The target was an ArsR family transcriptional regulator from the Terrabacteria group.

Target sequence: MSSPAPFNEELWFAIAEPSRRKIIEVLLLKGEATASRLADDVPFSRQAVSKHIAVLKRAGLVKERKTGKEVRFRLSPEGLSVAAQELSRAAMLWDERLQKIKHIAETLPQEE

Starting antibody Fv, with each chain numbered sequentially: VH: EVQLVESGGGLVKPGGSLKLSCTASGFTFSKYKMSWVRQTPEKRLEWVAFIVQDGSSKYYPDTVKGRFTISRDNAENTLYLQMSSLKSEDTAIYYCARIKDSAIDYWGLGTTLTVSS VL: DIQMTQSPSSLSASLGGRVTITCKASQDVDDTLAWYQHKPGKGPRLLIHYADKLQPGIPSRFSGSGSGRDYSFSISNLEPEDVATYYCLQAFEPQSFGAGTKLELK

Folding the sequences together gives this model.
């Protein structure tokens, strides 16, 4: 019997910020990009882009790849899959709680 | 010489629509992100729209999202702001702004919008 | 959104004097801070970018300093042409302005 793993704090922090979600959207659309190219597509500074990319990388949602003299960033399919699994696990645990509540309610008057 | 000339301001009733234009000259328009910034009667400055160089991405604050649309015609060196469902809070001087290194390095002279019953 | 608190709202100072205006950001803006001069009937003019970088053609009596959340702008040797309203802008993410400081000469 295993207990539920704690939520990935870095993952939740990384996706909570709207600007980081915007960067994710740009990467979904373009596949991969340099930090300079990402900055061209958003209404915030290159300094802000670099800070957000560092957070996304630390959370495992973005990977870098060197192409010639450039560093390019792309979404990590593995990291996105982990995020999806976290949400699915939360839904499953809630369903289990609802089933326990239902069971108690259906049997409550029968225990004298 | 960099020039930005706004036009199309005027008096509009609440709920109305208006389209602002900004003609750019003295630089390669298509190489710059552009923005609209307004100055309220209280002398506050607020950005209201942002567009990337080729027009493929556009951004708005929540206060105007869904009501304002920024666009550009790079062949005509012209920036636009289409405004609809206008409110009295939209009364302001509207400035065309050129973006360089995230900051605004040139502003137009402004065009005045008044939304009044 | 990043809130910019600009102080003071107005200033009166003598010709040849020195004034200082401050802006405090609600979070670190990594020196992505600009200062503008605005005179009636004209668009604002960029004076300083990246907290302390003077724009070409702007007199050296204008200066900026600061880091993190706390930024200052100073004018020394005040001249009559300096009568204007001054604004800070954070351009870190996305953009927000201070409320402005109206400068008058005595």
């Amino acid at each position: 019997m295993s207990s539920p793993a704690p939520f990935n704090e870095e993952l939740w922090f990384a996706i909570a910020e709207p600007s980081r979600r915007k960067i994710i959207e740009v990467l979904l659309l373009k596949g991969e990009a340099t930090a300079s190219r990402l900055a061209d597509d958003v209404p915030f500074s290159r300094q802000a882009v670099s800070k957000h990319i560092a957070v996304l990388k630390r959370a495992g949602l973005v990977k870098e790849r060197k192409t010639g003299k450039e560093v390019r960033f792309r979404l990590s399919p593995e990291g996105l899959s982990v995020a999806a699994q976290e949400l699915s696990r939360a839904a499953m645990l809630w369903d289990e709680r609802l089933q326990k509540i239902k069971h108690i309610a259906e049997t409550l008057p029968q225990e004298e | 010489e960099v020039q930005l000339v706004e036009s199309g301001g005027g008096l509009v009733k609440p709920g109305g629509s208006l389209k602002l234009s900004c003609t750019a000259s003295g630089f390669t328009f298509s190489k710059y992100k552009m923005s609209w910034v307004r100055q309220t009667p209280e002398k506050r400055l607020e950005w209201v729209a942002f567009i990337v160089q080729d027009g493929s991405s556009k951004y708005y604050p929540d206060t105007v999202k869904g009501r304002f649309t920024i666009s550009r015609d790079n062949a005509e060196n012209t920036l636009y702001l289409q405004m609809s469902s206008l409110k009295s809070e939209d009364t302001a001087i509207y400035y065309c702004a050129r973006i360089k290194d995230s900051a605004i390095d040139y502003w137009g002279l402004g065009t005045t919008l008044t939304v009044s019953s | 959104d990043i809130q910019m608190t600009q102080s003071p709202s107005s200033l009166s100072a003598s010709l040849g004097g020195r004034v200082t205006i401050t802006c405090k950001a609600s979070q670190d803006v990594d020196d992505t801070l600009a200062w503008y001069q605005h005179k009636p009937g004209k668009g604002p003019r960029l004076l300083i970018h990246y907290a302390d970088k003077l724009q070409p053609g702007i007199p050296s009596r204008f200066s900026g300093s600061g880091s993190g959340r706390d930024y200052s702008f100073s004018i020394s040797n005040l001249e009559p042409e300096d009568v204007a309203t001054y604004y800070c802008l954070q351009a870190f993410e996305p953009q927000s302005f201070g409320a402005g400081t109206k400068l008058e000469l005595k």

All structures and outcomes described here were computed predictions, not measurements.

The first mutant changed VH lysine 33 to glutamate and VH serine 57 to asparagine, and predicted binding deteriorated sharply versus the starting design. VH Lys33 had hydrogen-bonded to the backbone of target Ala39 and rested against Asp40, while VH Ser57 had only grazed target Asp41. The mutant could not be placed reliably on the target. A carboxylate beside two target aspartates was plausibly repelled, although the mutations were not tested separately.

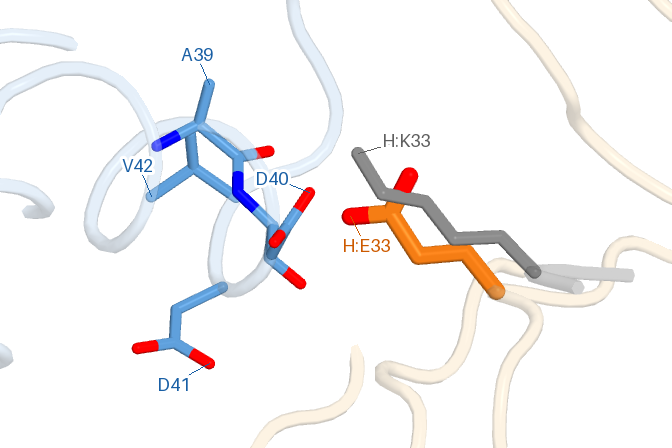
VH lysine 33 (gray, old side chain) to glutamate (orange, new side chain), with target Ala39, Asp40, Asp41 and Val42 (blue). Only one of the repeated predictions is pictured each time, with dashes for its possible hydrogen bonds; some don't hold up in repeat predictions, and the text doesn't count them.

With VL glutamate 93 to lysine, the modelled hold on the target loosened greatly. Despite lying near target Glu17, VL Glu93 had hydrogen-bonded to target Ser19 and His52 and contacted Phe44. No dependable binding mode emerged with lysine, suggesting that accepting those hydrogen bonds mattered more than relieving the charge repulsion.

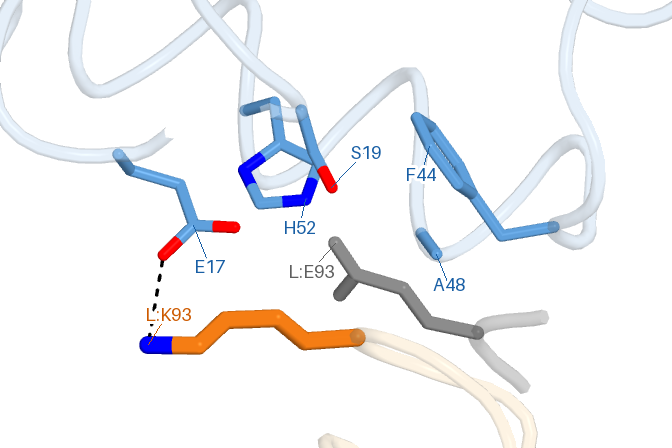
VL glutamate 93 to lysine, with target Glu17, Ser19, Phe44 and His52.

The predicted outcome for VL phenylalanine 92 to tryptophan was a large loss against the starting design. VL Phe92 had hydrogen-bonded through its backbone to target Ser45 and lain against the helical Gln47, Ala48 and Lys51. The mutant complex was too uncertain to interpret, but the larger indole may not have fitted there.

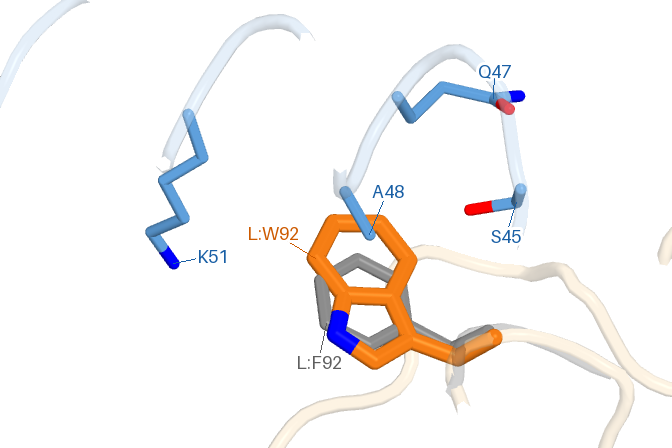
VL phenylalanine 92 to tryptophan, with target Ser45, Gln47, Ala48 and Lys51.

On mutation of VL proline 94 to valine, predicted binding held steady. Proline had only brushed target Pro43 and Phe44. Valine, which has the backbone NH that proline lacks, contacted target Pro43 and formed a main-chain hydrogen bond with it. This brought no evident benefit, and the starting design remained the current lead.

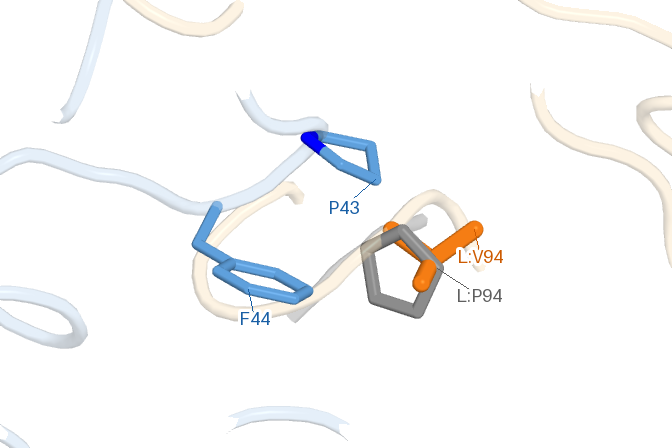
VL proline 94 to valine, with target Pro43 and Phe44.

With VH valine 52 to phenylalanine and VH serine 57 to glycine, the computed hold loosened. VH Val52 had sat against target Asp41, which VH Ser57 also skimmed, and the mutant had no well-defined placement. Either crowding by the ring or added loop flexibility from glycine could have been responsible.

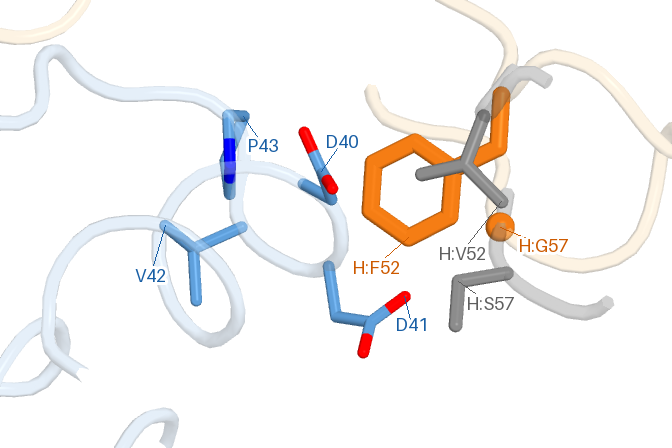
VH valine 52 to phenylalanine and serine 57 to glycine, with target Asp40, Asp41, Val42 and Pro43.

For VH serine 57 to phenylalanine, the predicted outcome was a gain over the current lead. Where serine had hardly reached target Asp41, the ring packed against that residue and against Val26, Leu29 and Lys30 of a target helix. Covering this largely nonpolar patch probably explained the gain, and the mutation was carried forward.

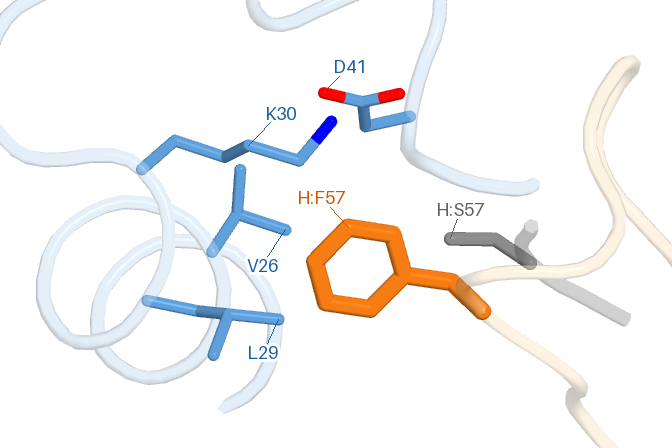
VH serine 57 to phenylalanine, with target Val26, Leu29, Lys30 and Asp41.

Mutating VL alanine 91 to valine improved predicted binding over the current lead. Alanine had made only glancing contact with target Phe44 and Ser45. Valine formed a main-chain hydrogen bond with target Ser45, and VL Tyr50 came against target Gln47. The branched side chain may have acted indirectly by adjusting the loop. This mutant became the current lead.

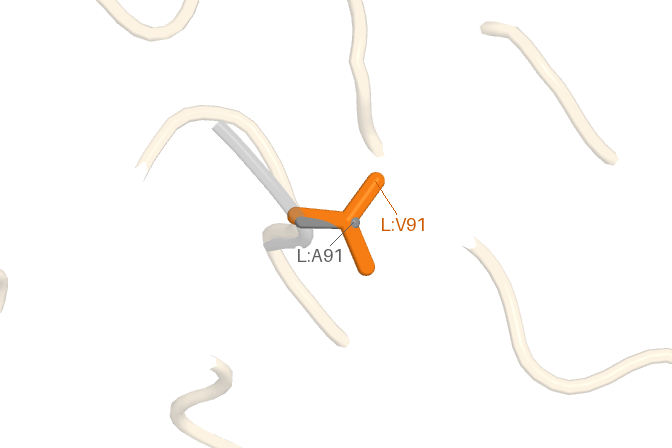
VL alanine 91 to valine, with no target residue near enough to be drawn.

With VL aspartate 28 to threonine and VL phenylalanine 92 to leucine, the modelled hold weakened. VL Asp28 had made no persistent contact, and threonine only grazed target Lys51. VL Leu92 kept the bonds to target Ser45 and the contact with Ala48, but not those with Gln47 and Lys51. Contacts of VL Tyr50 with target Gln47 and of VL Val91 with target Ser45 also lapsed. A new salt bridge from VL Asp30 to target Lys51 apparently did not compensate.

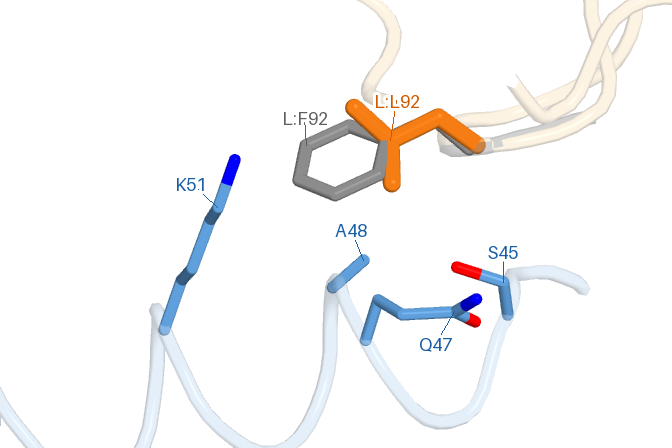
VL phenylalanine 92 to leucine, with target Ser45, Gln47, Ala48 and Lys51.

The computed result for VH lysine 33 to serine with VL phenylalanine 92 to histidine was a large loss. In the current lead, VH Lys33 bonded to the backbone of target Ala39 and Val42, whereas serine bonded to that of Asp40. VL His92 still engaged target Ser45, Gln47 and Ala48, but not Lys51. Either mutation could have outweighed the new salt bridges from VH Asp54 to target Lys30 and from VL Asp30 to target Lys51.

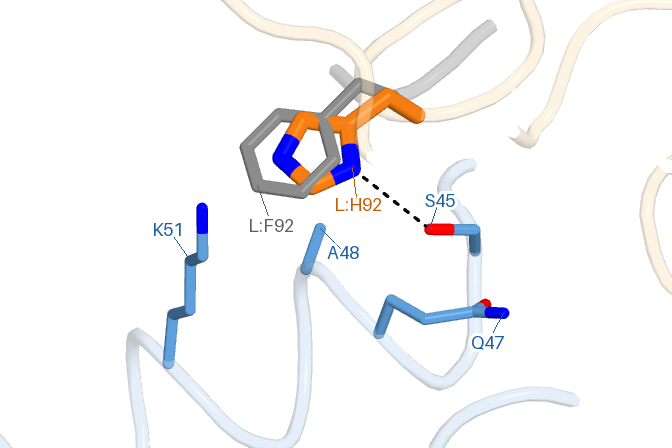
VL phenylalanine 92 to histidine, with target Ser45, Gln47, Ala48 and Lys51.

When VH lysine 33 to serine was paired with VL threonine 32 to serine, predicted binding deteriorated severely. VH Ser33 again traded the lysine's bonds for one to the target Asp40 backbone. VL Ser32 replaced packing against target Gln47 with hydrogen bonds to Ser45 and Gln47, while VL Phe92 and VL Tyr50 lost theirs to those residues. Removal of the lysine was a likely contributor, although it was never tested alone.

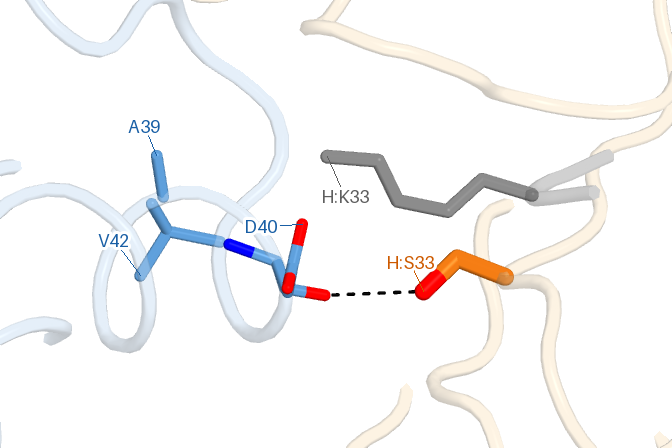
VH lysine 33 to serine, with target Ala39, Asp40 and Val42.

With VH phenylalanine 57 to threonine and VH serine 102 to leucine, the expected hold loosened greatly. VH Phe57 had covered the patch around target Val26 and Leu29, and VH Ser102 had touched target Ser45. No reliable complex was obtained. Threonine was probably too small for the patch, and leucine may have crowded the target loop.

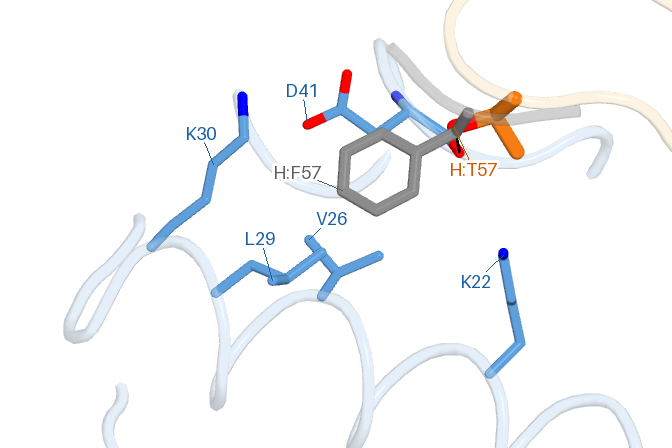
VH phenylalanine 57 to threonine, with target Lys22, Val26, Leu29, Lys30 and Asp41.

For VL phenylalanine 92 to arginine, the prediction was a heavy loss against the current lead. Arginine kept only the contact with target Ala48, giving up the bonds to Ser45 and the packing against Gln47 and Lys51. A flexible cation seemed a poor substitute for the ring, even though VL Asp30 paired with target Lys51.

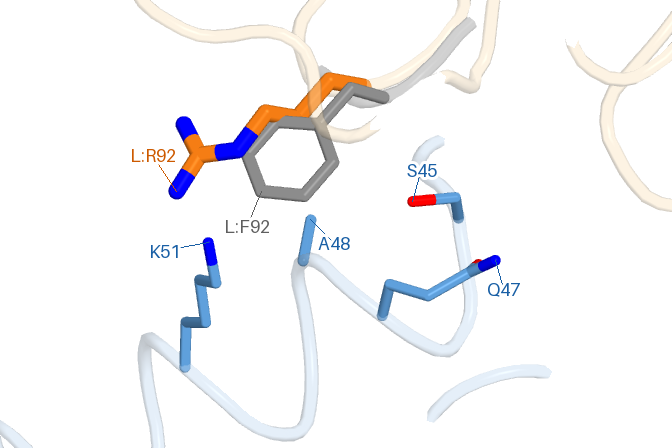
VL phenylalanine 92 to arginine, with target Ser45, Gln47, Ala48 and Lys51.

Returning VL valine 91 to alanine while changing VL glutamate 93 to aspartate left predicted binding about level. VL Ala91 lost the main-chain bond to target Ser45. VL Asp93 preserved the bonds to target Ser19 and His52 and contacted Phe44 and Ala48. The shorter acid thus appeared tolerable, though opposing effects may have cancelled. Neither mutation was kept.

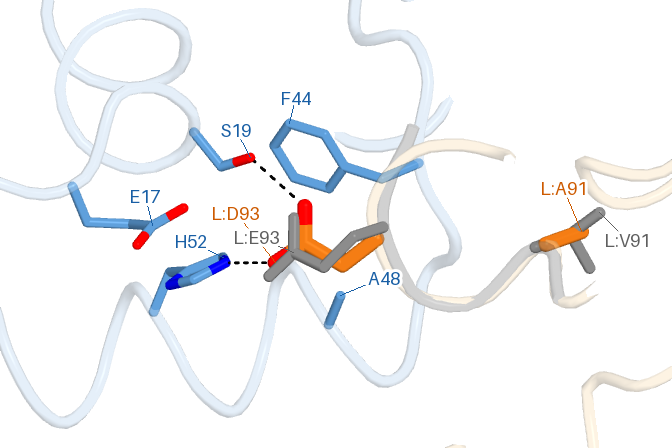
VL glutamate 93 to aspartate and valine 91 to alanine, with target Glu17, Ser19, Phe44, Ala48 and His52.

With VL threonine 32 to asparagine and VL proline 94 to tyrosine, the modelled hold tightened. VL Pro94 had contacted target Phe44, whereas tyrosine lay against both Pro43 and Phe44 and made a main-chain bond to Pro43. VL Asn32 only skimmed target Ser45 and Gln47, giving up threonine's packing on the latter. VL Tyr50 also lost its packing on target Gln47, and VL Val91 its bond to target Ser45. Since VL Val94 had made the same bond as tyrosine without benefit, the ring's broader contact was a plausible cause, but asparagine may have contributed. Both mutations entered the current lead.

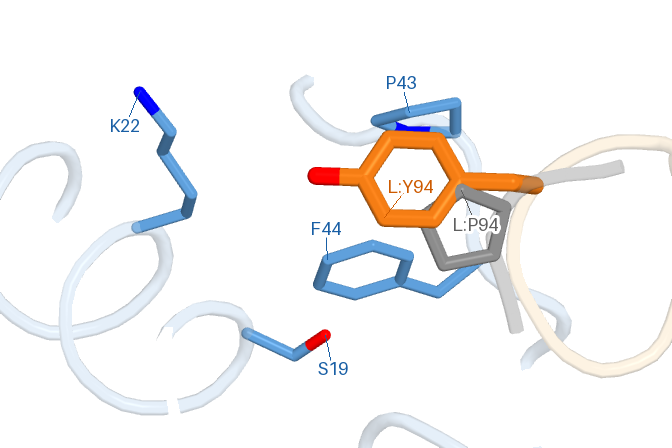
VL proline 94 to tyrosine, with target Ser19, Lys22, Pro43 and Phe44.

The predicted outcome for VH phenylalanine 57 to glutamate with VL phenylalanine 92 to aspartate was a large loss. VH Glu57 left target Val26 and scarcely met Leu29 and Asp41. VL Asp92 still bonded to target Ser45 but no longer covered Gln47 or Ala48. Lost packing and the cost of desolvating two acids were likely causes.

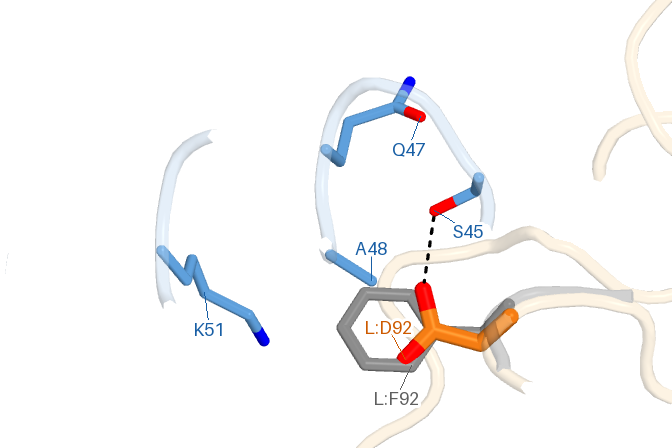
VL phenylalanine 92 to aspartate, with target Ser45, Gln47, Ala48 and Lys51.

After mutation of VL valine 91 to threonine and VL phenylalanine 92 to leucine, computed binding deteriorated versus the current lead. Like valine, VL Thr91 made only marginal contact with target Ser45. VL Leu92 retained target Ser45 and Ala48, but both it and VL Asp30 lost target Gln47, again suggesting that leucine covered this helix less well than phenylalanine.

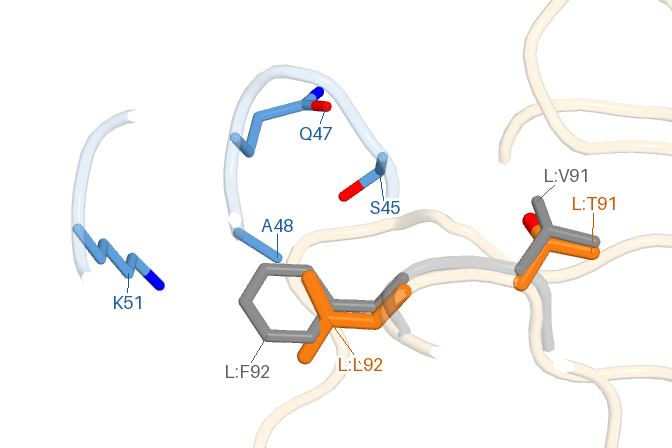
VL phenylalanine 92 to leucine and valine 91 to threonine, with target Ser45, Gln47, Ala48 and Lys51.

The best design combined VH serine 57 to phenylalanine with VL threonine 32 to asparagine, VL alanine 91 to valine and VL proline 94 to tyrosine. It was predicted to bind far better than the starting design, through a confidently modelled interface.

Final sequences: VH: EVQLVESGGGLVKPGGSLKLSCTASGFTFSKYKMSWVRQTPEKRLEWVAFIVQDGSFKYYPDTVKGRFTISRDNAENTLYLQMSSLKSEDTAIYYCARIKDSAIDYWGLGTTLTVSS VL: DIQMTQSPSSLSASLGGRVTITCKASQDVDDNLAWYQHKPGKGPRLLIHYADKLQPGIPSRFSGSGSGRDYSFSISNLEPEDVATYYCLQVFEYQSFGAGTKLELK

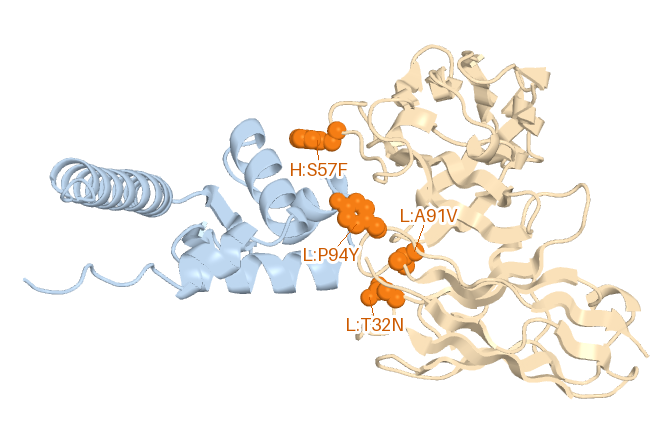
The final complex, with the target pale blue, the binder pale orange and side chains that differ from the start as orange spheres.

Overall, the predictions favored a binder that hydrogen-bonded to the target backbone between Ala39 and Ser45 and covered the neighboring surfaces with aromatic rings. Single mutations supported phenylalanine at VH 57, over target Val26 and Leu29, and at VL 92, over target Gln47 and Ala48. They also supported valine at VL 91 and an acid at VL 93, facing target Ser19 and His52. The preferences for lysine at VH 33, beside target Ala39 and Asp40, and for tyrosine at VL 94, against target Pro43 and Phe44, rested on paired mutations. VH Phe50, Val52 and Tyr59 supplied further packing along target Asp41 to Pro43, and VH Ser102 met target Ser45.

The predictions disfavored reversing the charge at VL 93, every replacement tried for VL Phe92, and all mutants that removed VH Lys33 or VH Phe57. An added hydrogen bond or salt bridge did not by itself signal better predicted binding, and the bridge to target Lys51 never made up for losing VL Phe92.